Designing a minibinder for Centruroides venom protein 29-like

Oily side chains gain from burial, while charged ones resist leaving water unless they find a partner. A binder for Centruroides venom protein 29-like must accommodate both, because the site mixes aromatic, aliphatic and charged residues. Every structure and binding outcome here comes from computation, not from measurement.

The target, possibly one domain of the full protein: MKHFLTFSLIITHFCTAYAFQLDEAKAAYCTLPDDFQTRILECSISRSPEIMDELSDIYDQCVNEYYHYPEKSEAIITYTCDSDIFNDKNVNKCIQEYRKDLPEIDDDEWEKAINALKYCFVNA

The starting binder, with two helices facing the target: DKLRERIAEAIMDYFEKVEKVDEELHELAEELAENAGGDEEALEEAEEFYLEVRDRKFGKLRREHKERIEEILEEHAEEEAEEEQ

Folding the sequences together gives this model.
Amino acid sequence: MKHFLTFSLIITHFCTAYAFQLDEAKAAYCTLPDDFQTRILECSISRSPEIMDELSDIYDQCVNEYYHYPEKSEAIITYTCDSDIFNDKNVNKCIQEYRKDLPEIDDDEWEKAINALKYCFVNA
Amino acid sequence: DKLRERIAEAIMDYFEKVEKVDEELHELAEELAENAGGDEEALEEAEEFYLEVRDRKFGKLRREHKERIEEILEEHAEEEAEEEQ
């Protein structure tokens, strides 16, 4: 009868496994040289559903409201890999506000994006 | 070209290890939930322990992966320097 808490632990683990361990993918990505990071990012966006490219534009726009990175790839990489920018309240508030105007990303779109990322880690 | 292949291999190995750790954590979560037997305080303690184990296991994988990438990059730089001579 405390299956709700047991369910919570199982769901937490399941979401982590299903989500391709995005935290671990981020960690692996941030160890790579700049040119690898750029190629993987561009490869991933180009192979992902259009909504991911739209989302990437929001990240670029919001990072550049407070910081100055001339290339879209630079803005996204620094947001991903620089903890001060990743945790910047103003940047994240900006992203949340613009994100509301996009539809929710459905499971098929997430699967395609994750598969694109996996492919690009190896082949970009 | 060789650099790309070595990095790709390291990334594939890293993700394989992440998947195995996920399997271990799933088994741990089931065992901890069963042992808590529906007691709310025991479930809270189980969750804290689970998260500690998870952080420790993934922390180790991240450090080992970072070191492997650094080694690959160092070896590549040495090979390029030797080829230029």

Each trial makes substitutions in the incumbent, the best design so far. Residues belong to the binder unless assigned to the target.

1. Problem: Is the F15A, E47M variant predicted to bind more or less avidly than the starting design? Solution: Far less avidly. F15 in helix 1 packs against target A25 and F121, and E47 in helix 2 against target L9. The variant has no reliable docking position. Losing the aromatic ring is a plausible cause, but the pair cannot be separated.

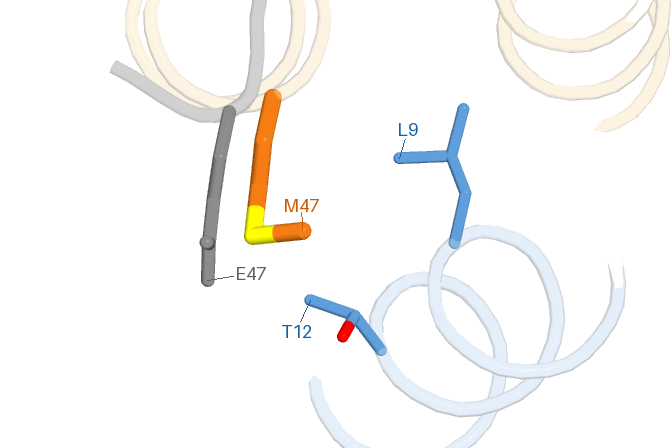
E47M near target L9 and T12, with the old side chain gray, the new one orange and target residues blue. These views use one predicted model apiece and draw its polar contacts as dashes; only those that persist from model to model count as bonds in the text.

2. Problem: Does A8G bind more tightly than the incumbent in the model? Solution: No, less tightly. In helix 1, alanine's methyl group rests on target V122, whereas glycine keeps no steady contact. E47 also leaves target L9. In this setting, the lost packing may be the cost.

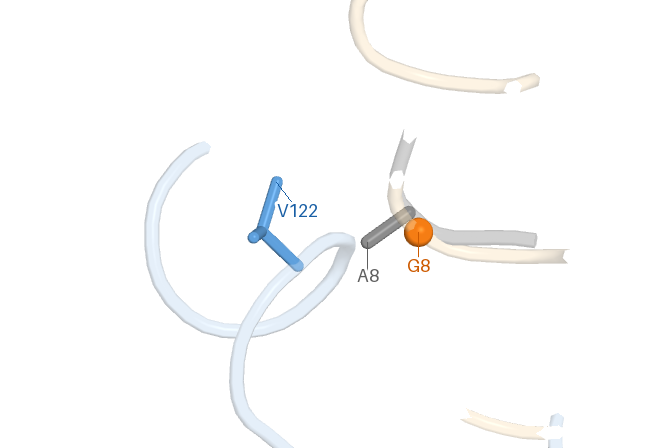
A8G beside target V122.

3. Problem: What is the computed verdict on L25N with E40A? Solution: Neutral; binding is roughly flat. L25 in helix 1 only grazes target H13, and asparagine makes no lasting contact. Position 40 in helix 2 goes from brushing target L5 to brushing target H3. Both seem peripheral, and the incumbent stays.

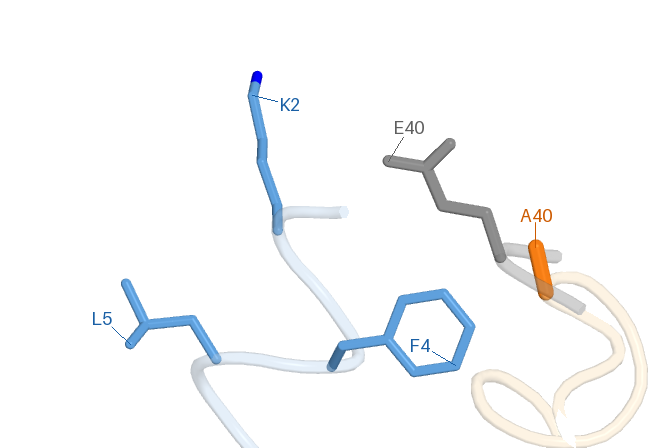
E40A near target K2, F4 and L5.

4. Problem: After L3I, how well should the binder bind? Solution: Probably less well. Leucine, early in helix 1, packs against target F36. Isoleucine loses that contact and the binder shifts, giving up hydrogen bonds to target H13 and N123 despite new packing elsewhere. Side-chain shape apparently matters as much as oiliness.

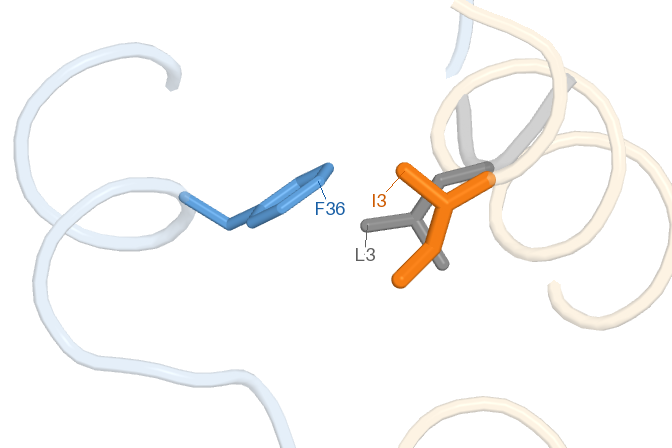
L3I beside target F36.

5. Problem: Is I11S expected to bind more or less avidly? Solution: More avidly, so it becomes the incumbent. Isoleucine in helix 1 touches target L32 and F121, and serine keeps only F121. The binder shifts: Y14 hydrogen-bonds to the backbone of target E24, while F15 packs against target K118 and E19 forms a salt bridge with it. A smaller side chain may let the helix settle better.

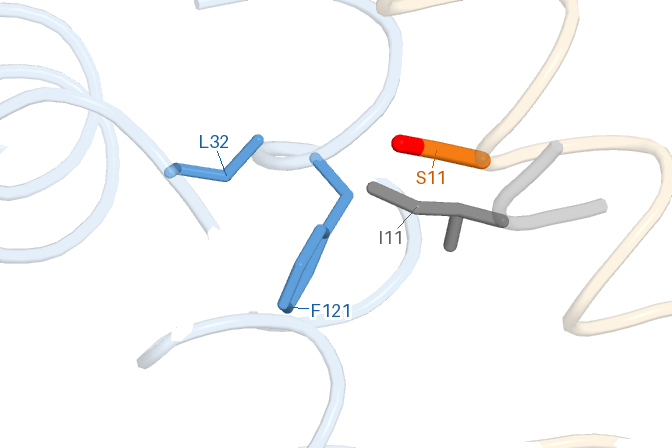
I11S with target L32 and F121.

6. Problem: Do A29E and G38A tighten predicted binding? Solution: No, it is about as tight, and neither is kept. Position 29 in helix 1 trades target F14 for target F7, while loop position 38 loses a faint touch on target H3. Exchanging one aromatic neighbour for another may be an even trade.

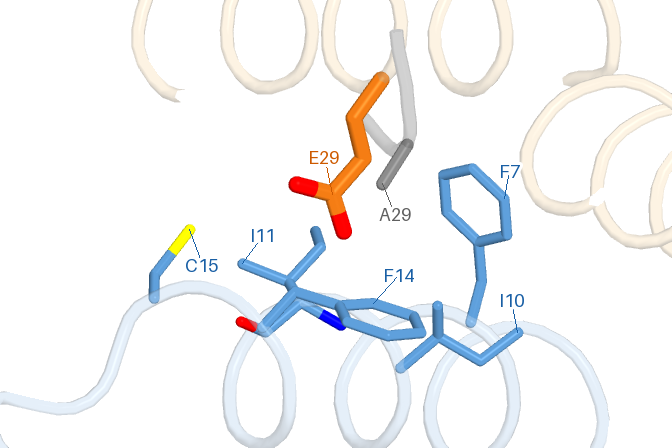
A29E near target F7, I11 and F14.

7. Problem: How does the model judge I7L with A46I? Solution: Neutral, so the incumbent stands. In helix 1, leucine keeps isoleucine's contact with target F36 and adds target L32. However, the binder shifts and I69 loses that same leucine, perhaps cancelling the gain. Position 46 in helix 2 has no steady contact either way.

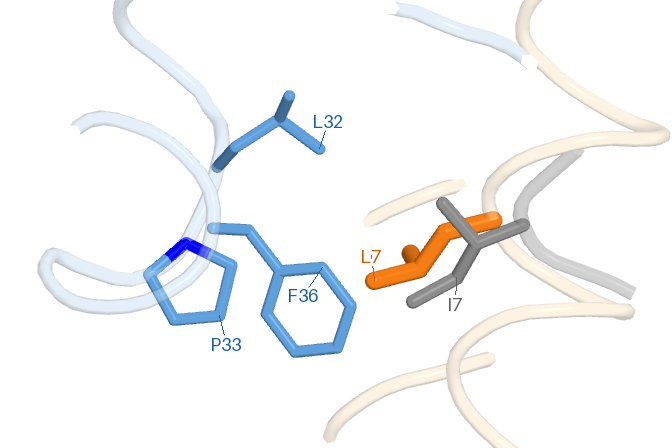
I7L with target L32, P33 and F36.

8. Problem: How well is the R4W, F15M variant expected to bind? Solution: Probably far less well. In helix 1, R4 lies against target F36, near the like charge of target R39, and F15 contacts target A25, K118 and F121. With a bulky ring at 4 and a flexible chain at 15, no dependable complex emerges. Either could be responsible.

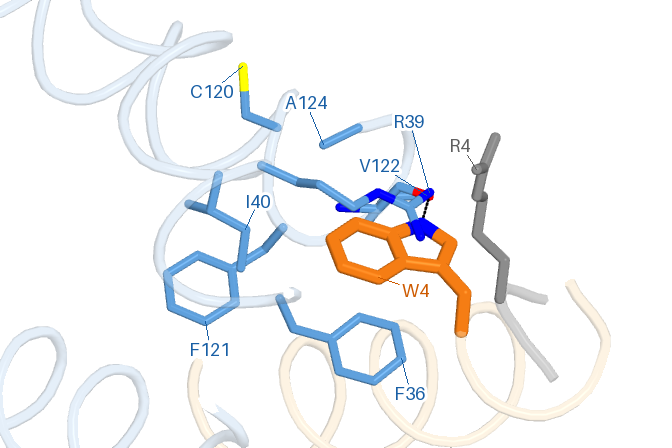
R4W near target F36, R39 and V122.

9. Problem: Does E19Q make modelled binding more or less avid? Solution: About equally avid, and E19 stays. Glutamine drops the salt bridge from helix 1 to target K118 and finds no steady replacement. That ion pair seems to contribute little here, as is common when water competes for the charges.

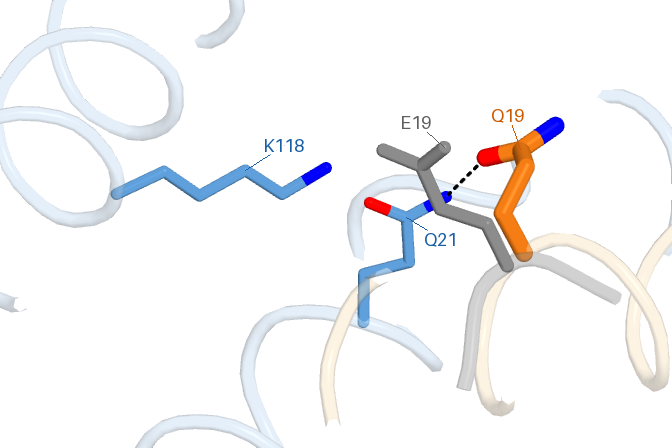
E19Q near target Q21 and K118.

10. Problem: Is A8G with A33L predicted to bind more tightly? Solution: Yes, and both are carried forward. Further along helix 1, position 33 exchanges alanine's contact with target I10 for leucine's packing on target F7 and I11. Glycine at 8 only skims target F121 and V122. The larger hydrophobic group is an appealing explanation, but A8G's earlier solo trial predates I11S, so credit remains shared.

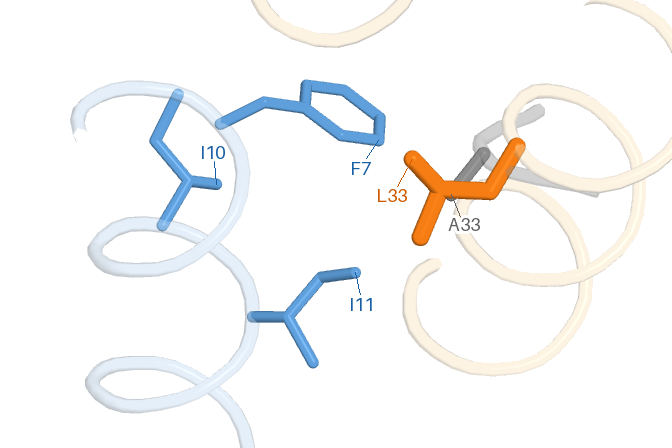
A33L with target F7, I10 and I11.

11. Problem: What verdict does the prediction give R4L with A46L? Solution: Strongly unfavourable; binding falls sharply. Leucine at 4 keeps target F36 but swaps target A124 for R39, whose charge it cannot complement. Position 46 still makes no steady contact, while H26, E44 and E47 lose packing on target F14, H3 and T6. The damage cannot be assigned to one substitution.

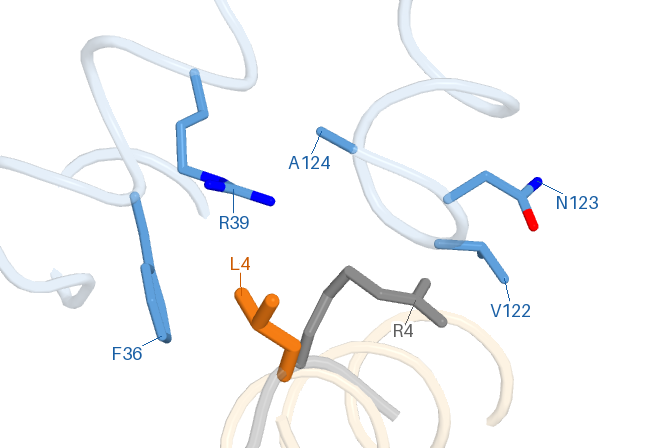
R4L with target F36, R39 and A124.

12. Problem: After E19L and E44W, how does predicted binding fare? Solution: Probably less well than before. E19, now only brushing target Y18 and A19, becomes a leucine resting on the latter. In helix 2, tryptophan keeps E44's packing on target H3 but loses its hydrogen bond. The added hydrophobic surface may not repay the lost polar contact.

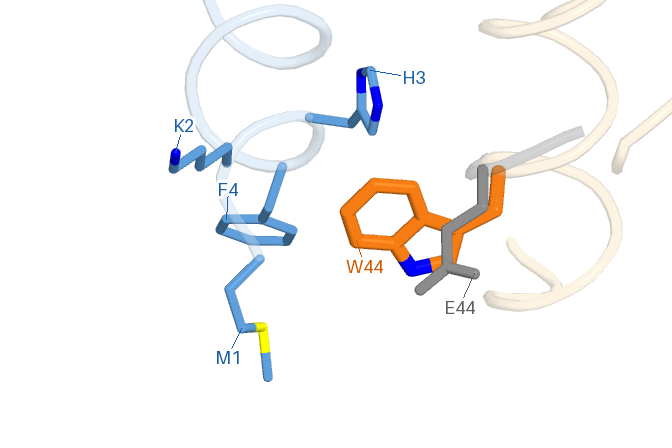
E44W near target K2, H3 and F4.

13. Problem: Should F15Y with E19W bind more or less avidly? Solution: Far less avidly, by prediction. F15 sits among target F20, A25 and F121, while E19 grazes target Y18 and A19. The variant cannot be placed with confidence. A hydroxyl may be unwelcome in that oily cluster, or tryptophan may crowd its neighbours.

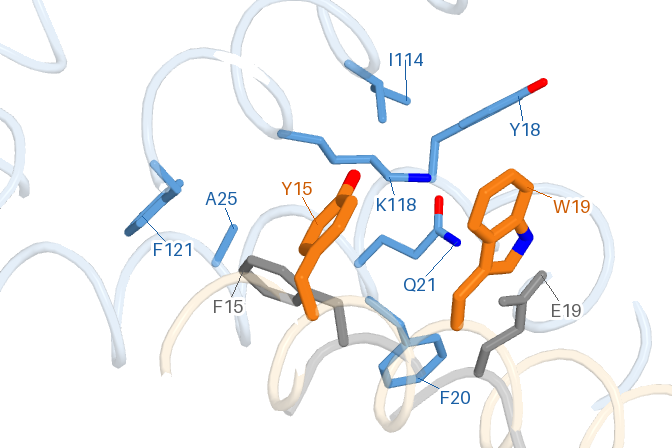
F15Y and E19W near target F20, A25, K118 and F121.

14. Problem: Do R4Q and D22A give tighter computed binding? Solution: Yes, and this becomes the incumbent. Glutamine keeps arginine's packing on target F36 and A124, adds a hydrogen bond to the backbone of target V122, and removes a positive charge near target R39. In helix 1, D22 gives up target F14 and a hydrogen bond to target Q21, against which alanine simply packs. Either substitution, or both, may help.

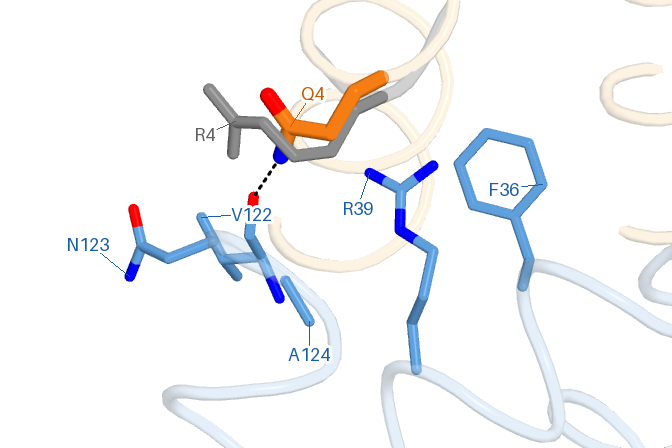
R4Q with target F36, R39, V122 and A124.

15. Problem: What is the modelled verdict on A22L? Solution: Unfavourable; binding goes down. Alanine fits against target Q21, whereas leucine contacts target F20 instead. A hydrophobic partner sounds attractive, but this spot may suit a small side chain better.

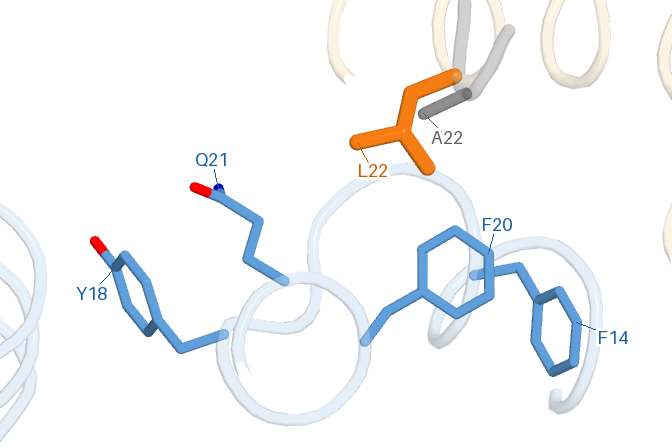
A22L near target F20 and Q21.

16. Problem: How well should the binder hold after E19V? Solution: Probably far less well. E19 pairs with target K118 again in this incumbent. Valine only grazes target Q21, and R62 loses packing on target E24. Since glutamine was tolerated earlier, the missing salt bridge seems insufficient as an explanation. Valine's branching, awkward in helices, may contribute.

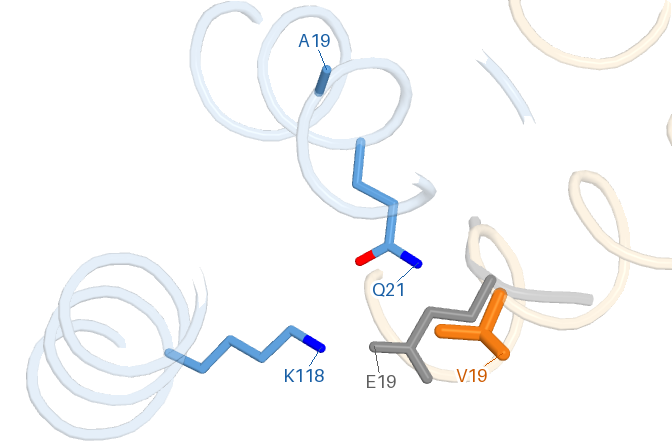
E19V near target A19, Q21 and K118.

17. Problem: Is Q4H with L73V predicted to bind more or less avidly? Solution: Less avidly. Histidine keeps target F36 and A124, replacing glutamine's hydrogen bond to target V122 with bonds to target R39 and the N123 backbone. In helix 2, the shorter valine hardly reaches target P33, and R62 again loses packing on target E24. These losses may outweigh the new bonds.

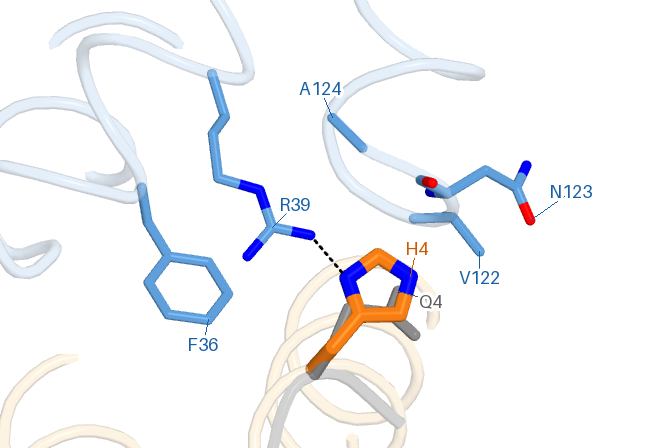
Q4H with target F36, R39, N123 and A124.

18. Problem: Do A22Q and R62I tighten binding in the model? Solution: No, they loosen it. Glutamine hydrogen-bonds to target Q21, which alanine merely touches, and reaches target F14. In helix 2, isoleucine keeps target A27 and adds A28, but forfeits arginine's packing and salt bridge with target E24. That loss, or the bulk at 22, could explain the decline.

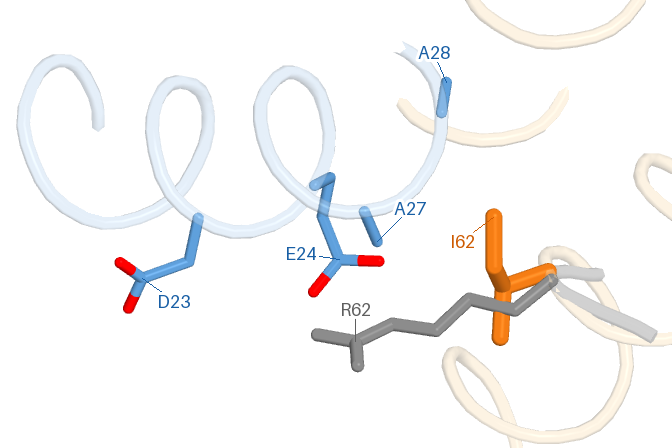
R62I near target E24, A27 and A28.

The best design comes from trial 14 and carries R4Q, A8G, I11S, D22A and A33L. It has a confidently modelled interface and is predicted to bind far better than the start.

Its sequence: DKLQERIGEASMDYFEKVEKVAEELHELAEELLENAGGDEEALEEAEEFYLEVRDRKFGKLRREHKERIEEILEEHAEEEAEEEQ

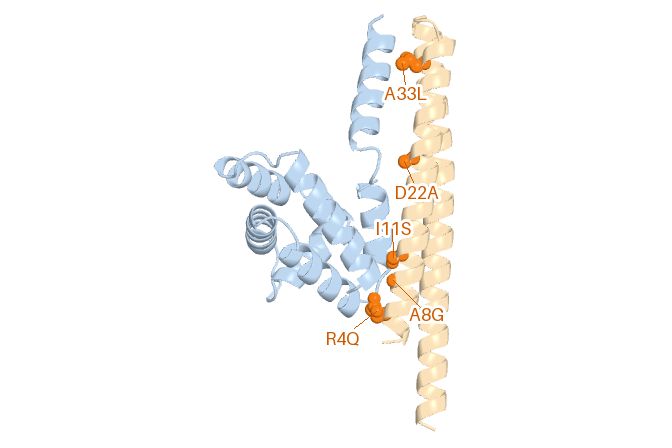
The final complex, with the target pale blue, the binder pale orange and side chains that differ from the start as orange spheres.

What does this target want? The predictions favor hydrophobic packing along helix 1: leucine at 3 and isoleucine or leucine at 7 against target F36, and F15 among target F20, A25 and F121. Every variant replacing F15 loses its reliable placement, though each carries a second substitution. Small side chains appear to suit 11 and 22, and a neutral hydrogen-bonding glutamine suits 4. Glycine at 8 with leucine at 33 is supported only as a pair.

Around target E24, the favored design keeps Y14's hydrogen bonds and R62's salt bridge, while L73 covers target P33. Position 19 does best with a long polar side chain. The predictions argue against isoleucine at 3, leucine at 22 and valine at 19, and, less directly, against large hydrophobic residues at 4 or 19.